# Mutating an antibody Fv against a Roadblock/LAMTOR2 domain protein

The target, a Roadblock/LAMTOR2 domain-containing protein from Chloracidobacterium: MTFLELLEGILARVEGSVGIAIMGLDGLAIEQAQVPSKMELGERVALIATSHATLLRNTMRMSSDTGVGALSELTLMSDEFLLVVRLIGREYFIILALSPGGNLGRARFELRKAHLLLEREFV

The starting Fv, with heavy (HC) and light (LC) variable domains: VH: QVQLVQSGAEVKKPGSSVKVSCKASGYLFKLYEMHWVRQAPGQGLEWIGYIAPIFDESEYNQNFKDKATITADESTNTAYMELSSLRSEDTAFYFCARDEGSSDYWGQGTTVTVSS VL: DIQLTQSPSSLSASVGDRVTMSCKSSQSNDGQEDTALALAWYQQKPGKAPKLLIYWYPRLASGVPSRFSGSGSGTDFTLTISSLQPEDIATYYCHQAKFPPTFGGGTKLEIK

Predicted structure:
Amino acid sequence: MTFLELLEGILARVEGSVGIAIMGLDGLAIEQAQVPSKMELGERVALIATSHATLLRNTMRMSSDTGVGALSELTLMSDEFLLVVRLIGREYFIILALSPGGNLGRARFELRKAHLLLEREFV
Amino acid sequence: QVQLVQSGAEVKKPGSSVKVSCKASGYLFKLYEMHWVRQAPGQGLEWIGYIAPIFDESEYNQNFKDKATITADESTNTAYMELSSLRSEDTAFYFCARDEGSSDYWGQGTTVTVSS
Amino acid sequence: DIQLTQSPSSLSASVGDRVTMSCKSSQSNDGQEDTALALAWYQQKPGKAPKLLIYWYPRLASGVPSRFSGSGSGTDFTLTISSLQPEDIATYYCHQAKFPPTFGGGTKLEIK
Repeated sequence: MTFLELLEGILARVEGSVGIAIMGLDGLAIEQAQVPSKMELGERVALIATSHATLLRNTMRMSSDTGVGALSELTLMSDEFLLVVRLIGREYFIILALSPGGNLGRARFELRKAHLLLEREFV
Repeated sequence: QVQLVQSGAEVKKPGSSVKVSCKASGYLFKLYEMHWVRQAPGQGLEWIGYIAPIFDESEYNQNFKDKATITADESTNTAYMELSSLRSEDTAFYFCARDEGSSDYWGQGTTVTVSS
Repeated sequence: DIQLTQSPSSLSASVGDRVTMSCKSSQSNDGQEDTALALAWYQQKPGKAPKLLIYWYPRLASGVPSRFSGSGSGTDFTLTISSLQPEDIATYYCHQAKFPPTFGGGTKLEIK
């Protein structure tokens, strides 16, 4: 299974999907995909993911420094997107963008599965 | 060389239960969902539910929530589906299946016959 | 839940004919969901497990002959066999992967 096939499968199964990307915390995209009928919005997901890499690094540091523990996931809710982020090891993350009203519970489940599959690839 | 091999045909009396097995090989069993699908004689395909073995989490079609129990054994790479309180309308072929991108994998099917 | 309605329920055609069959999905709550990405077509011969033909609209699965194709968008999808062959006698099901997954009722294809 390729990274693209993994990502497209997630988009197919999660209601409200717009776009998805596997990212390095350095802001570099490893792979991305978007829902064809939402191509314009989906292309913005890569930009959103790049701009959020620094936020993730800072949040990881703060969680460790304040004794909250290691960060595993983050959900951001805005007027146009629900963003579901799952950390993969220490240097990567996966981000799934949903429309408002998307199936957040299914999205979180799918990213948990993807994390375990991808962890084999980045170790 | 992904393979899903199901247990053999079963003939059962009404009110009893049956447990169908699906032994997987050729892939990392715990990382993929295993789905179960029913096909009554002369009828279409009906999704029953799935298990995600790594999380030990199952979800069901609402019509099967009180009928089917799906489990997995990671030590033997085997998924199970148990049907309880069997009735004649439970007579069907039962398939296990794993979905994977550009292809999918199905067991050969298990016939369950419920008769008095 | 997304319901899939297939038509016709049965179809009879001659070898060499162009054959089409339809799958129509119900609308989901978000109305803008791209059902095509989630849609698949299966071929099932008697006594056998289903075989994947088309996945993630309109991609052909590995080993599937090029006479099979998928078309359509939104909620209306079509499976086409450009030149029917004797080995294409089967029942054809559409399937959608959004949770919970569902199948259409099937189209039984016979040769005259």

Numbering runs sequentially along each chain, not by an antibody scheme. Binder residues carry HC or LC, and all others belong to the target.

The site has two parts. The HC faces a helical stretch where hydrophobic Phe109, Leu116 and Leu117 lie among positively charged Arg106, Arg112, Lys113 and Arg120. The LC mainly faces the helix around Ala12, the loop after it, and another loop at Val35 to Ser37.

All structures here are predicted, and every binding outcome is computed from them, not measured. Each step is compared with the baseline, the best design up to that point.

## 1. HC Glu59 to Arg and LC Asp34 to Asn

Would one expect HC Glu59 to Arg, together with LC Asp34 to Asn, to weaken binding? Yes, far weaker binding is predicted.

In the baseline, LC Asp34 in CDR-L1 rests against Val35 and Ser37 and hydrogen-bonds to the Ser37 backbone. HC Glu59 in CDR-H2 has no consistent partner. The variant cannot be placed reliably on the target. Both mutations make the binder more positive, which may suit this arginine-rich site poorly, but their effects cannot be separated. Neither is kept.

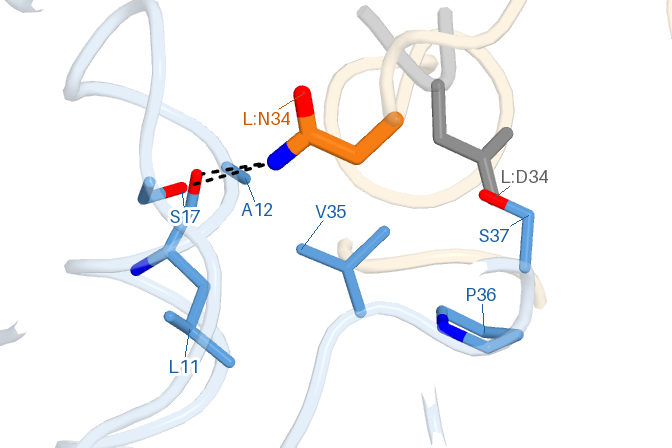
LC Asp34 to Asn near Val35, Pro36 and Ser37, with the old side chain gray, the new one orange and target residues blue. Each close-up shows one of several predicted models, with close polar atoms joined by dashes; a bond that most other predictions lack is treated as absent in the text.

## 2. HC Phe55 to Lys

What does HC Phe55 to Lys do to the strength of the complex? It is predicted to weaken it.

The ring of HC Phe55, in CDR-H2, lies against Phe109, Arg112, Lys113 and Leu116. No dependable binding mode emerges with lysine, which probably gives up hydrophobic packing while bringing a positive charge to an already positive patch. The baseline stands.

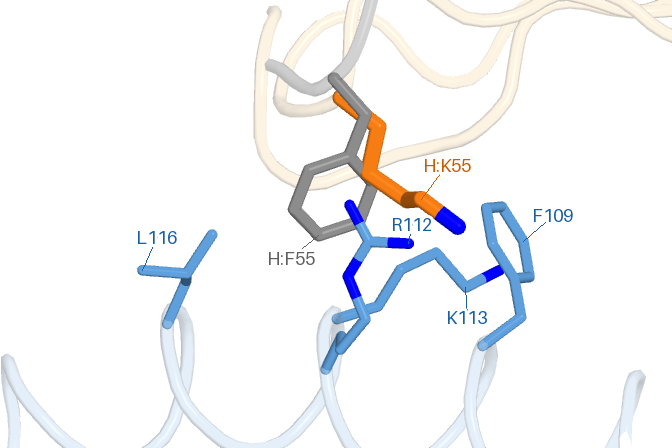
HC Phe55 to Lys, overlaid on the earlier design's pose, with Phe109, Arg112, Lys113 and Leu116.

## 3. LC Ala38 to Pro

Is the LC Ala38 to Pro variant expected to keep, gain or lose binding? It is expected to lose binding.

LC Ala38 in CDR-L1 sits against Ala12, and the variant's contacts are uncertain. Proline restricts the backbone and removes an amide hydrogen, so it may distort the loop where it meets the helix. The mutation is dropped.

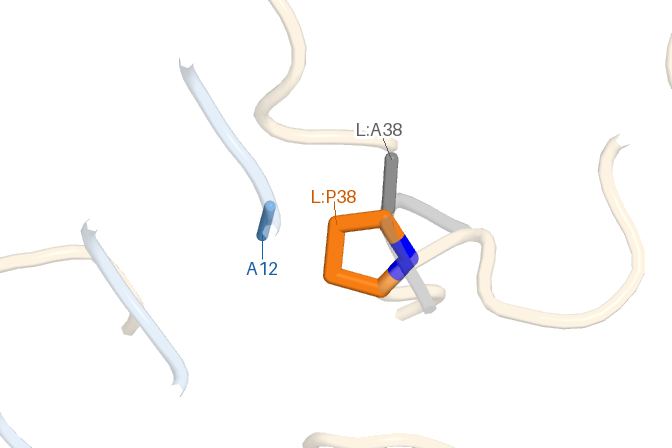
LC Ala38 to Pro beside Ala12.

## 4. LC Lys98 to Asp

Does LC Lys98 to Asp cost anything in binding? Yes, the predicted loss is large.

From CDR-L3, LC Lys98 touches Ala12 and hydrogen-bonds to the backbone of Leu11, Ala12 and Val14. The variant has no trustworthy pose. Aspartate is plausibly too short to cover this helix end, and its charge may be unwelcome near backbone carbonyls and Glu15. It is not carried forward.

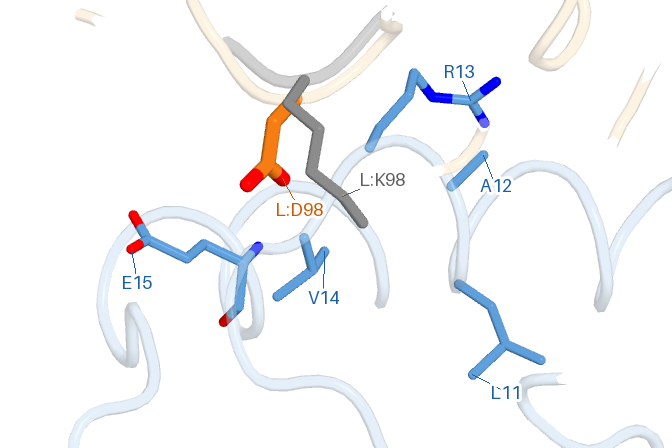
LC Lys98 to Asp with the target segment from Leu11 to Glu15.

## 5. LC Phe99 to Gly

Should the LC Phe99 to Gly variant bind less well than the baseline? Yes, much weaker binding is anticipated.

LC Phe99 in CDR-L3 leans on Arg106, and aromatic rings are generally good partners for arginine. With glycine, the modelled complex is unreliable. Losing the whole side chain likely removes that packing and may loosen the loop as well. The baseline is unchanged.

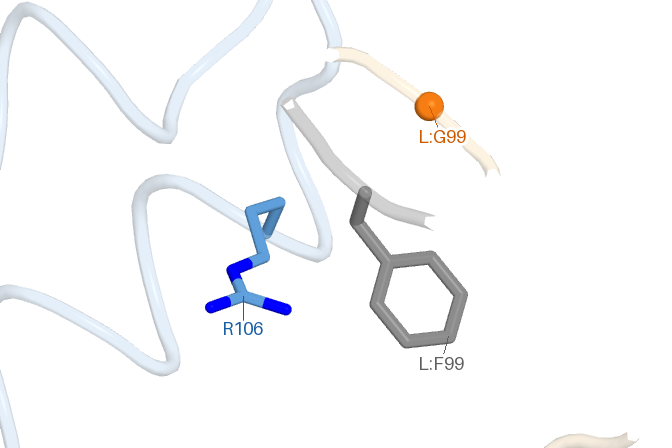
LC Phe99 to Gly next to Arg106.

## 6. LC Asp34 to His

How does LC Asp34 to His affect the strength of the complex? The computed complex is weaker.

Aspartate fits against Val35 and Ser37, whereas histidine cannot be positioned with confidence. Because this mutation comes alone, it shows that the position matters in its own right. A bulkier, mostly neutral ring may fail to reproduce the hydrogen bond to the Ser37 backbone. Aspartate stays.

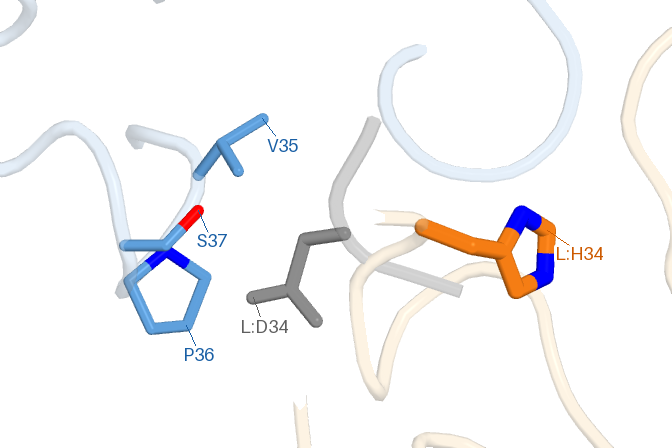
LC Asp34 to His beside Val35, Pro36 and Ser37.

## 7. LC Phe99 to Arg

With LC Phe99 to Arg, is binding likely to hold, rise or fall? It is predicted to fall.

The ring that meets Arg106 gives way to a like charge, and the resulting pose is doubtful. Repulsion may contribute, but since glycine also fares poorly, loss of aromatic packing is the simpler shared explanation. Phenylalanine is retained.

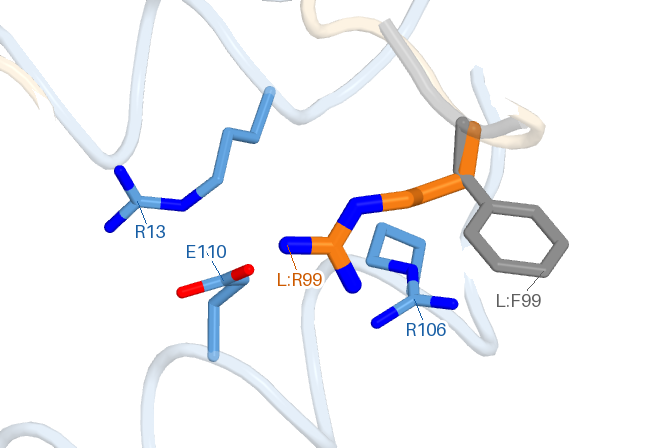
LC Phe99 to Arg with Arg13, Arg106 and Glu110.

## 8. HC Tyr32 to Trp and LC Asp34 to Trp

Is there a price for combining HC Tyr32 to Trp with LC Asp34 to Trp? Yes, predicted binding drops sharply.

HC Tyr32 in CDR-H1 contacts Leu117 in the baseline, while LC Asp34 holds the Ser37 loop. The variant finds no convincing fit. Either large indole could crowd its surroundings, so neither takes the blame alone, although the result agrees with the earlier losses on replacing LC Asp34. Both mutations are discarded.

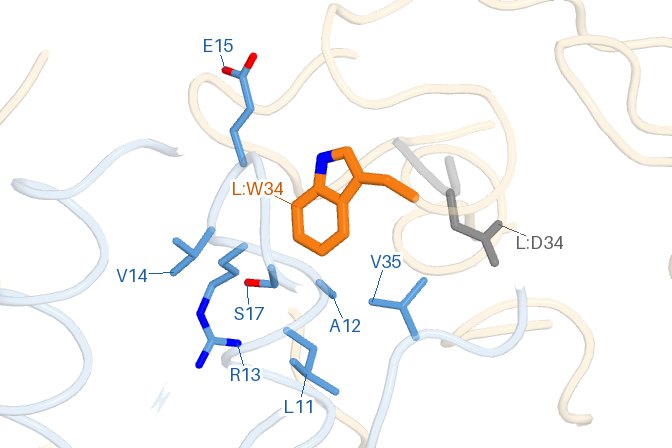
LC Asp34 to Trp with Leu11 to Glu15, Ser17 and Val35.

## 9. HC Tyr50 to Val

Would one anticipate weaker binding from HC Tyr50 to Val? No, better binding is predicted.

HC Tyr50 in CDR-H2 hydrogen-bonds to Arg106, while valine makes no lasting contact with the target. Elsewhere, LC Trp56 trades Glu5 for Ala12, and the hydrogen bond from LC Lys98 to Ala12 becomes one between backbones.

These contacts do not clearly explain the gain, though a smaller side chain may let the Fv settle differently. A modelled hydrogen bond is evidently not always worth preserving. This variant becomes the baseline.

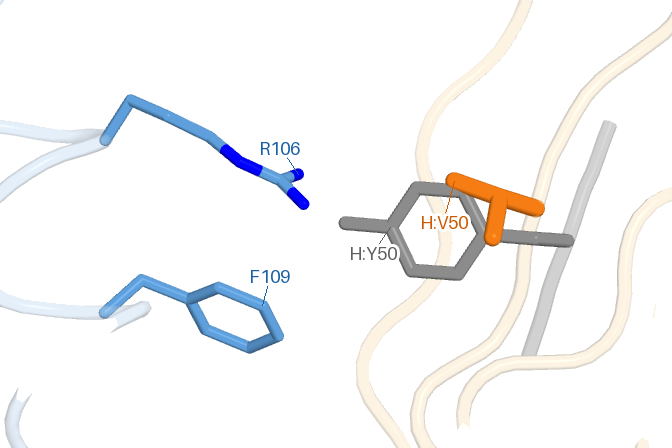
HC Tyr50 to Val near Arg106 and Phe109.

## 10. HC Phe55 to Ile and LC Lys98 to Phe

What do HC Phe55 to Ile and LC Lys98 to Phe together do to the complex? They are predicted to strengthen it greatly.

HC Ile55 still meets Phe109, Arg112 and Leu116, though not Lys113 in this model. LC Phe98 gives up the lysine's hydrogen bonds to the target backbone and lies along Ala12, Arg13, Val14 and Glu15. Both new side chains offer nonpolar packing, unlike the charged replacements in steps 2 and 4, but this step cannot divide the credit.

Other contacts shift too. Arg120 passes from HC Leu28 to HC Leu31, HC Tyr32 moves from Leu117 to Met1, and HC Glu59 replaces HC Glu33 in a salt bridge with Arg106. Both mutations join HC Val50 in the baseline.

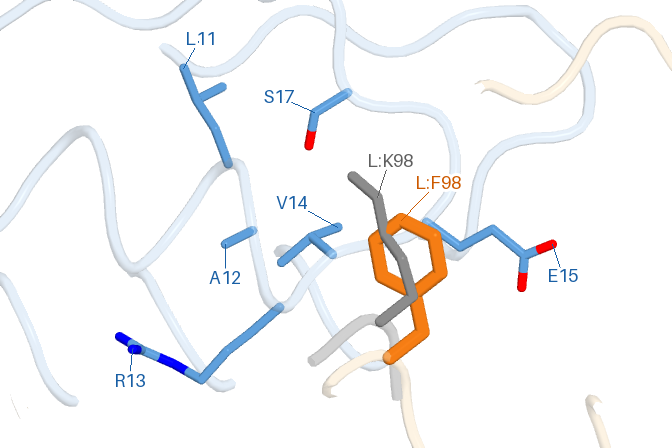
LC Lys98 to Phe with Leu11 to Glu15 and Ser17.

## 11. HC Leu31 to Asp

Should the HC Leu31 to Asp variant keep, gain or lose binding? It is expected to gain binding.

HC Leu31 in CDR-H1 touches Leu117 and Arg120. Aspartate preserves the Leu117 contact and forms a salt bridge with Arg120, while LC Trp56 picks up Leu11. The gain probably comes from giving the arginine a complementary charge without sacrificing the neighbouring packing. The mutation is carried forward.

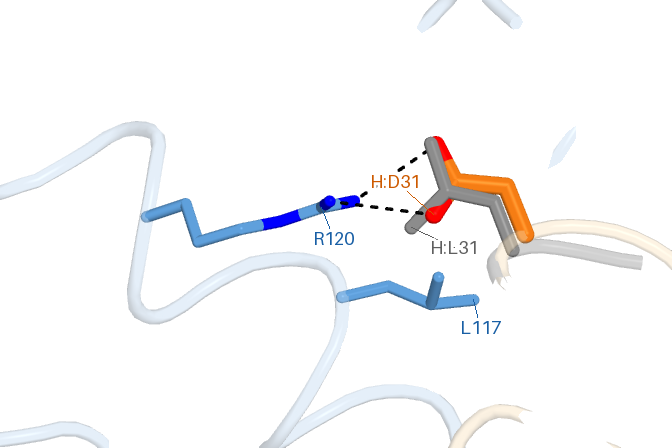
HC Leu31 to Asp beside Leu117 and Arg120.

## 12. HC Leu28 to Thr and LC Asn29 to Ser

Do HC Leu28 to Thr and LC Asn29 to Ser cost any binding? No, predicted binding holds about level.

HC Leu28 in CDR-H1 no longer engages the target, and threonine does not engage it either. LC Asn29 in CDR-L1 only grazes Glu15, and serine has no persistent contact. Little seems to be at stake at these peripheral positions, and the baseline stays as it is.

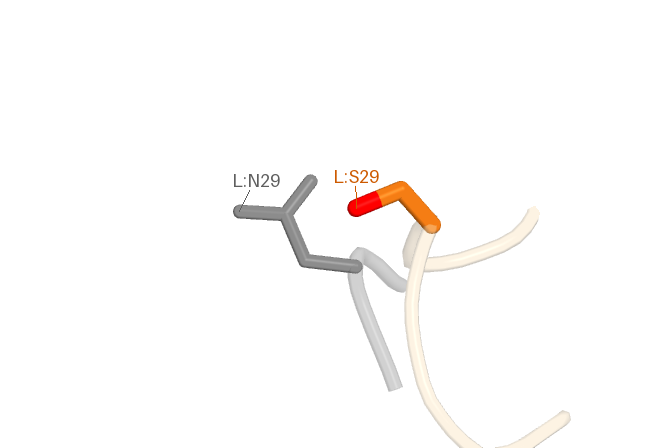
LC Asn29 to Ser, with no target residue near enough to be drawn.

## 13. HC Ile55 to Phe

Would one expect the HC Ile55 to Phe variant to bind less well than the baseline? Yes, weaker binding is expected.

In this background, both side chains reach Phe109, Arg112, Lys113 and Leu116, so the difference appears among their neighbours. HC Ala52 gains Phe109, but HC Ile54 loses Lys113 and Leu117, and HC Glu57 loses Phe109. The larger ring may keep the rest of CDR-H2 from seating closely.

This reversal isolates a benefit of isoleucine, which stays. The separate contribution of LC Phe98 remains unknown.

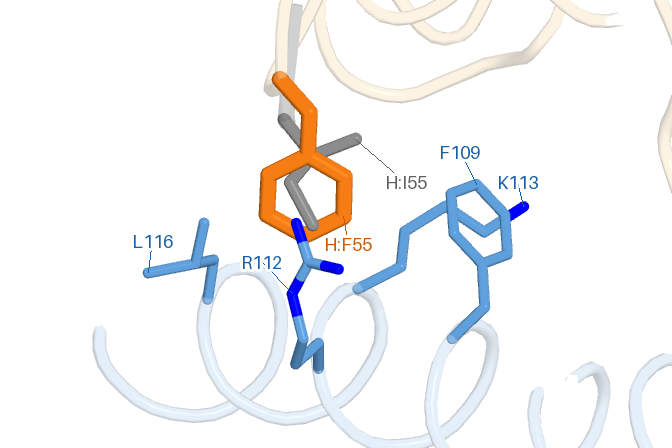
HC Ile55 to Phe among Phe109, Arg112, Lys113 and Leu116.

## 14. LC Asn29 to Ser

What does LC Asn29 to Ser alone do to the strength of the complex? Nothing notable, according to the prediction.

Here asparagine and serine both just brush Glu15. As in step 12, such a marginal contact appears to matter little, and the mutation is not adopted.

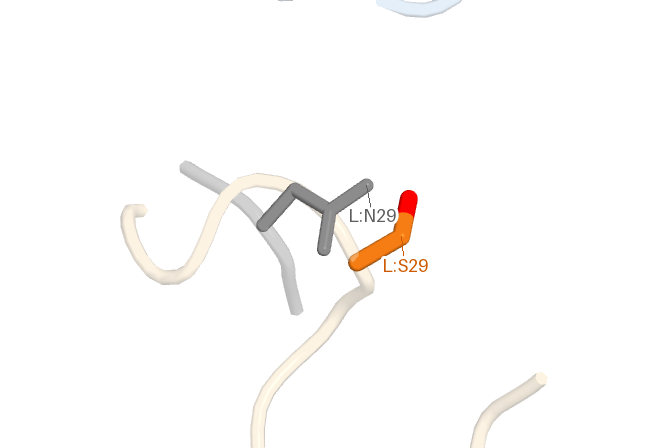
LC Asn29 to Ser, with no target residue within drawing range.

## 15. LC Ala36 to Ser

Is the LC Ala36 to Ser variant likely to keep, gain or lose binding? It is predicted to keep about the same binding.

Neither side chain at this CDR-L1 position stays in touch with the target, so the added hydroxyl gains no partner there. LC Trp56 loses its contact with Pro36 at no evident cost. The baseline is retained.

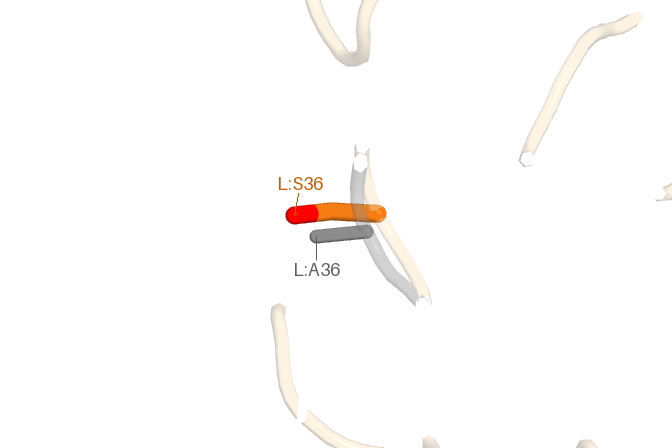
LC Ala36 to Ser, with no target residue close enough to show.

## The final design

The best design overall comes from step 11: VH: QVQLVQSGAEVKKPGSSVKVSCKASGYLFKDYEMHWVRQAPGQGLEWIGVIAPIIDESEYNQNFKDKATITADESTNTAYMELSSLRSEDTAFYFCARDEGSSDYWGQGTTVTVSS VL: DIQLTQSPSSLSASVGDRVTMSCKSSQSNDGQEDTALALAWYQQKPGKAPKLLIYWYPRLASGVPSRFSGSGSGTDFTLTISSLQPEDIATYYCHQAFFPPTFGGGTKLEIK

It carries HC Leu31 to Asp, HC Tyr50 to Val, HC Phe55 to Ile and LC Lys98 to Phe. Its predicted binding is far better than that of the starting Fv, and its interface is modelled with confidence.

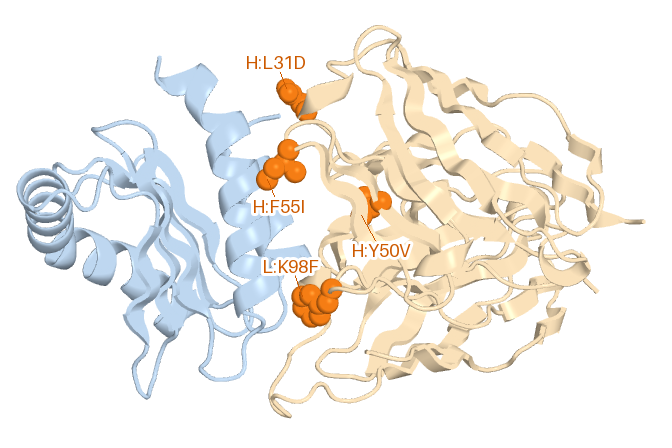
The whole final complex, with the target pale blue, the binder pale orange and side chains that differ from the start as orange spheres.

## What this target wants from a binder

Along the basic helix, the predictions favor a hydrophobic core edged with acids. HC Ile54 and HC Ile55 cover the patch from Phe109 to Leu117, with isoleucine preferred over phenylalanine at HC position 55. HC Asp31 pairs with Arg120. HC Glu33 and HC Glu57 pair with Lys113 and Arg112 respectively, although no step tests them. The predictions also favor aromatic LC Phe99 against Arg106, and valine over tyrosine at HC position 50.

Across the rest of the site, they favor small, acidic LC Asp34 at Ser37 and alanine over proline at LC position 38. The best model lays LC Phe98 along Ala12 to Glu15, though that mutation is only seen as part of a pair. Among untested residues, hydrophobic LC Leu37 and LC Trp56 cover Leu11 and Ala12, and LC Arg59 forms a salt bridge with Glu8.

The predictions argue against positive charge at HC position 55 or LC position 99, glycine at LC position 99, aspartate at LC position 98, and bulky replacements for LC Asp34. Small polar substitutions at HC position 28 and LC positions 29 and 36 are expected to change little.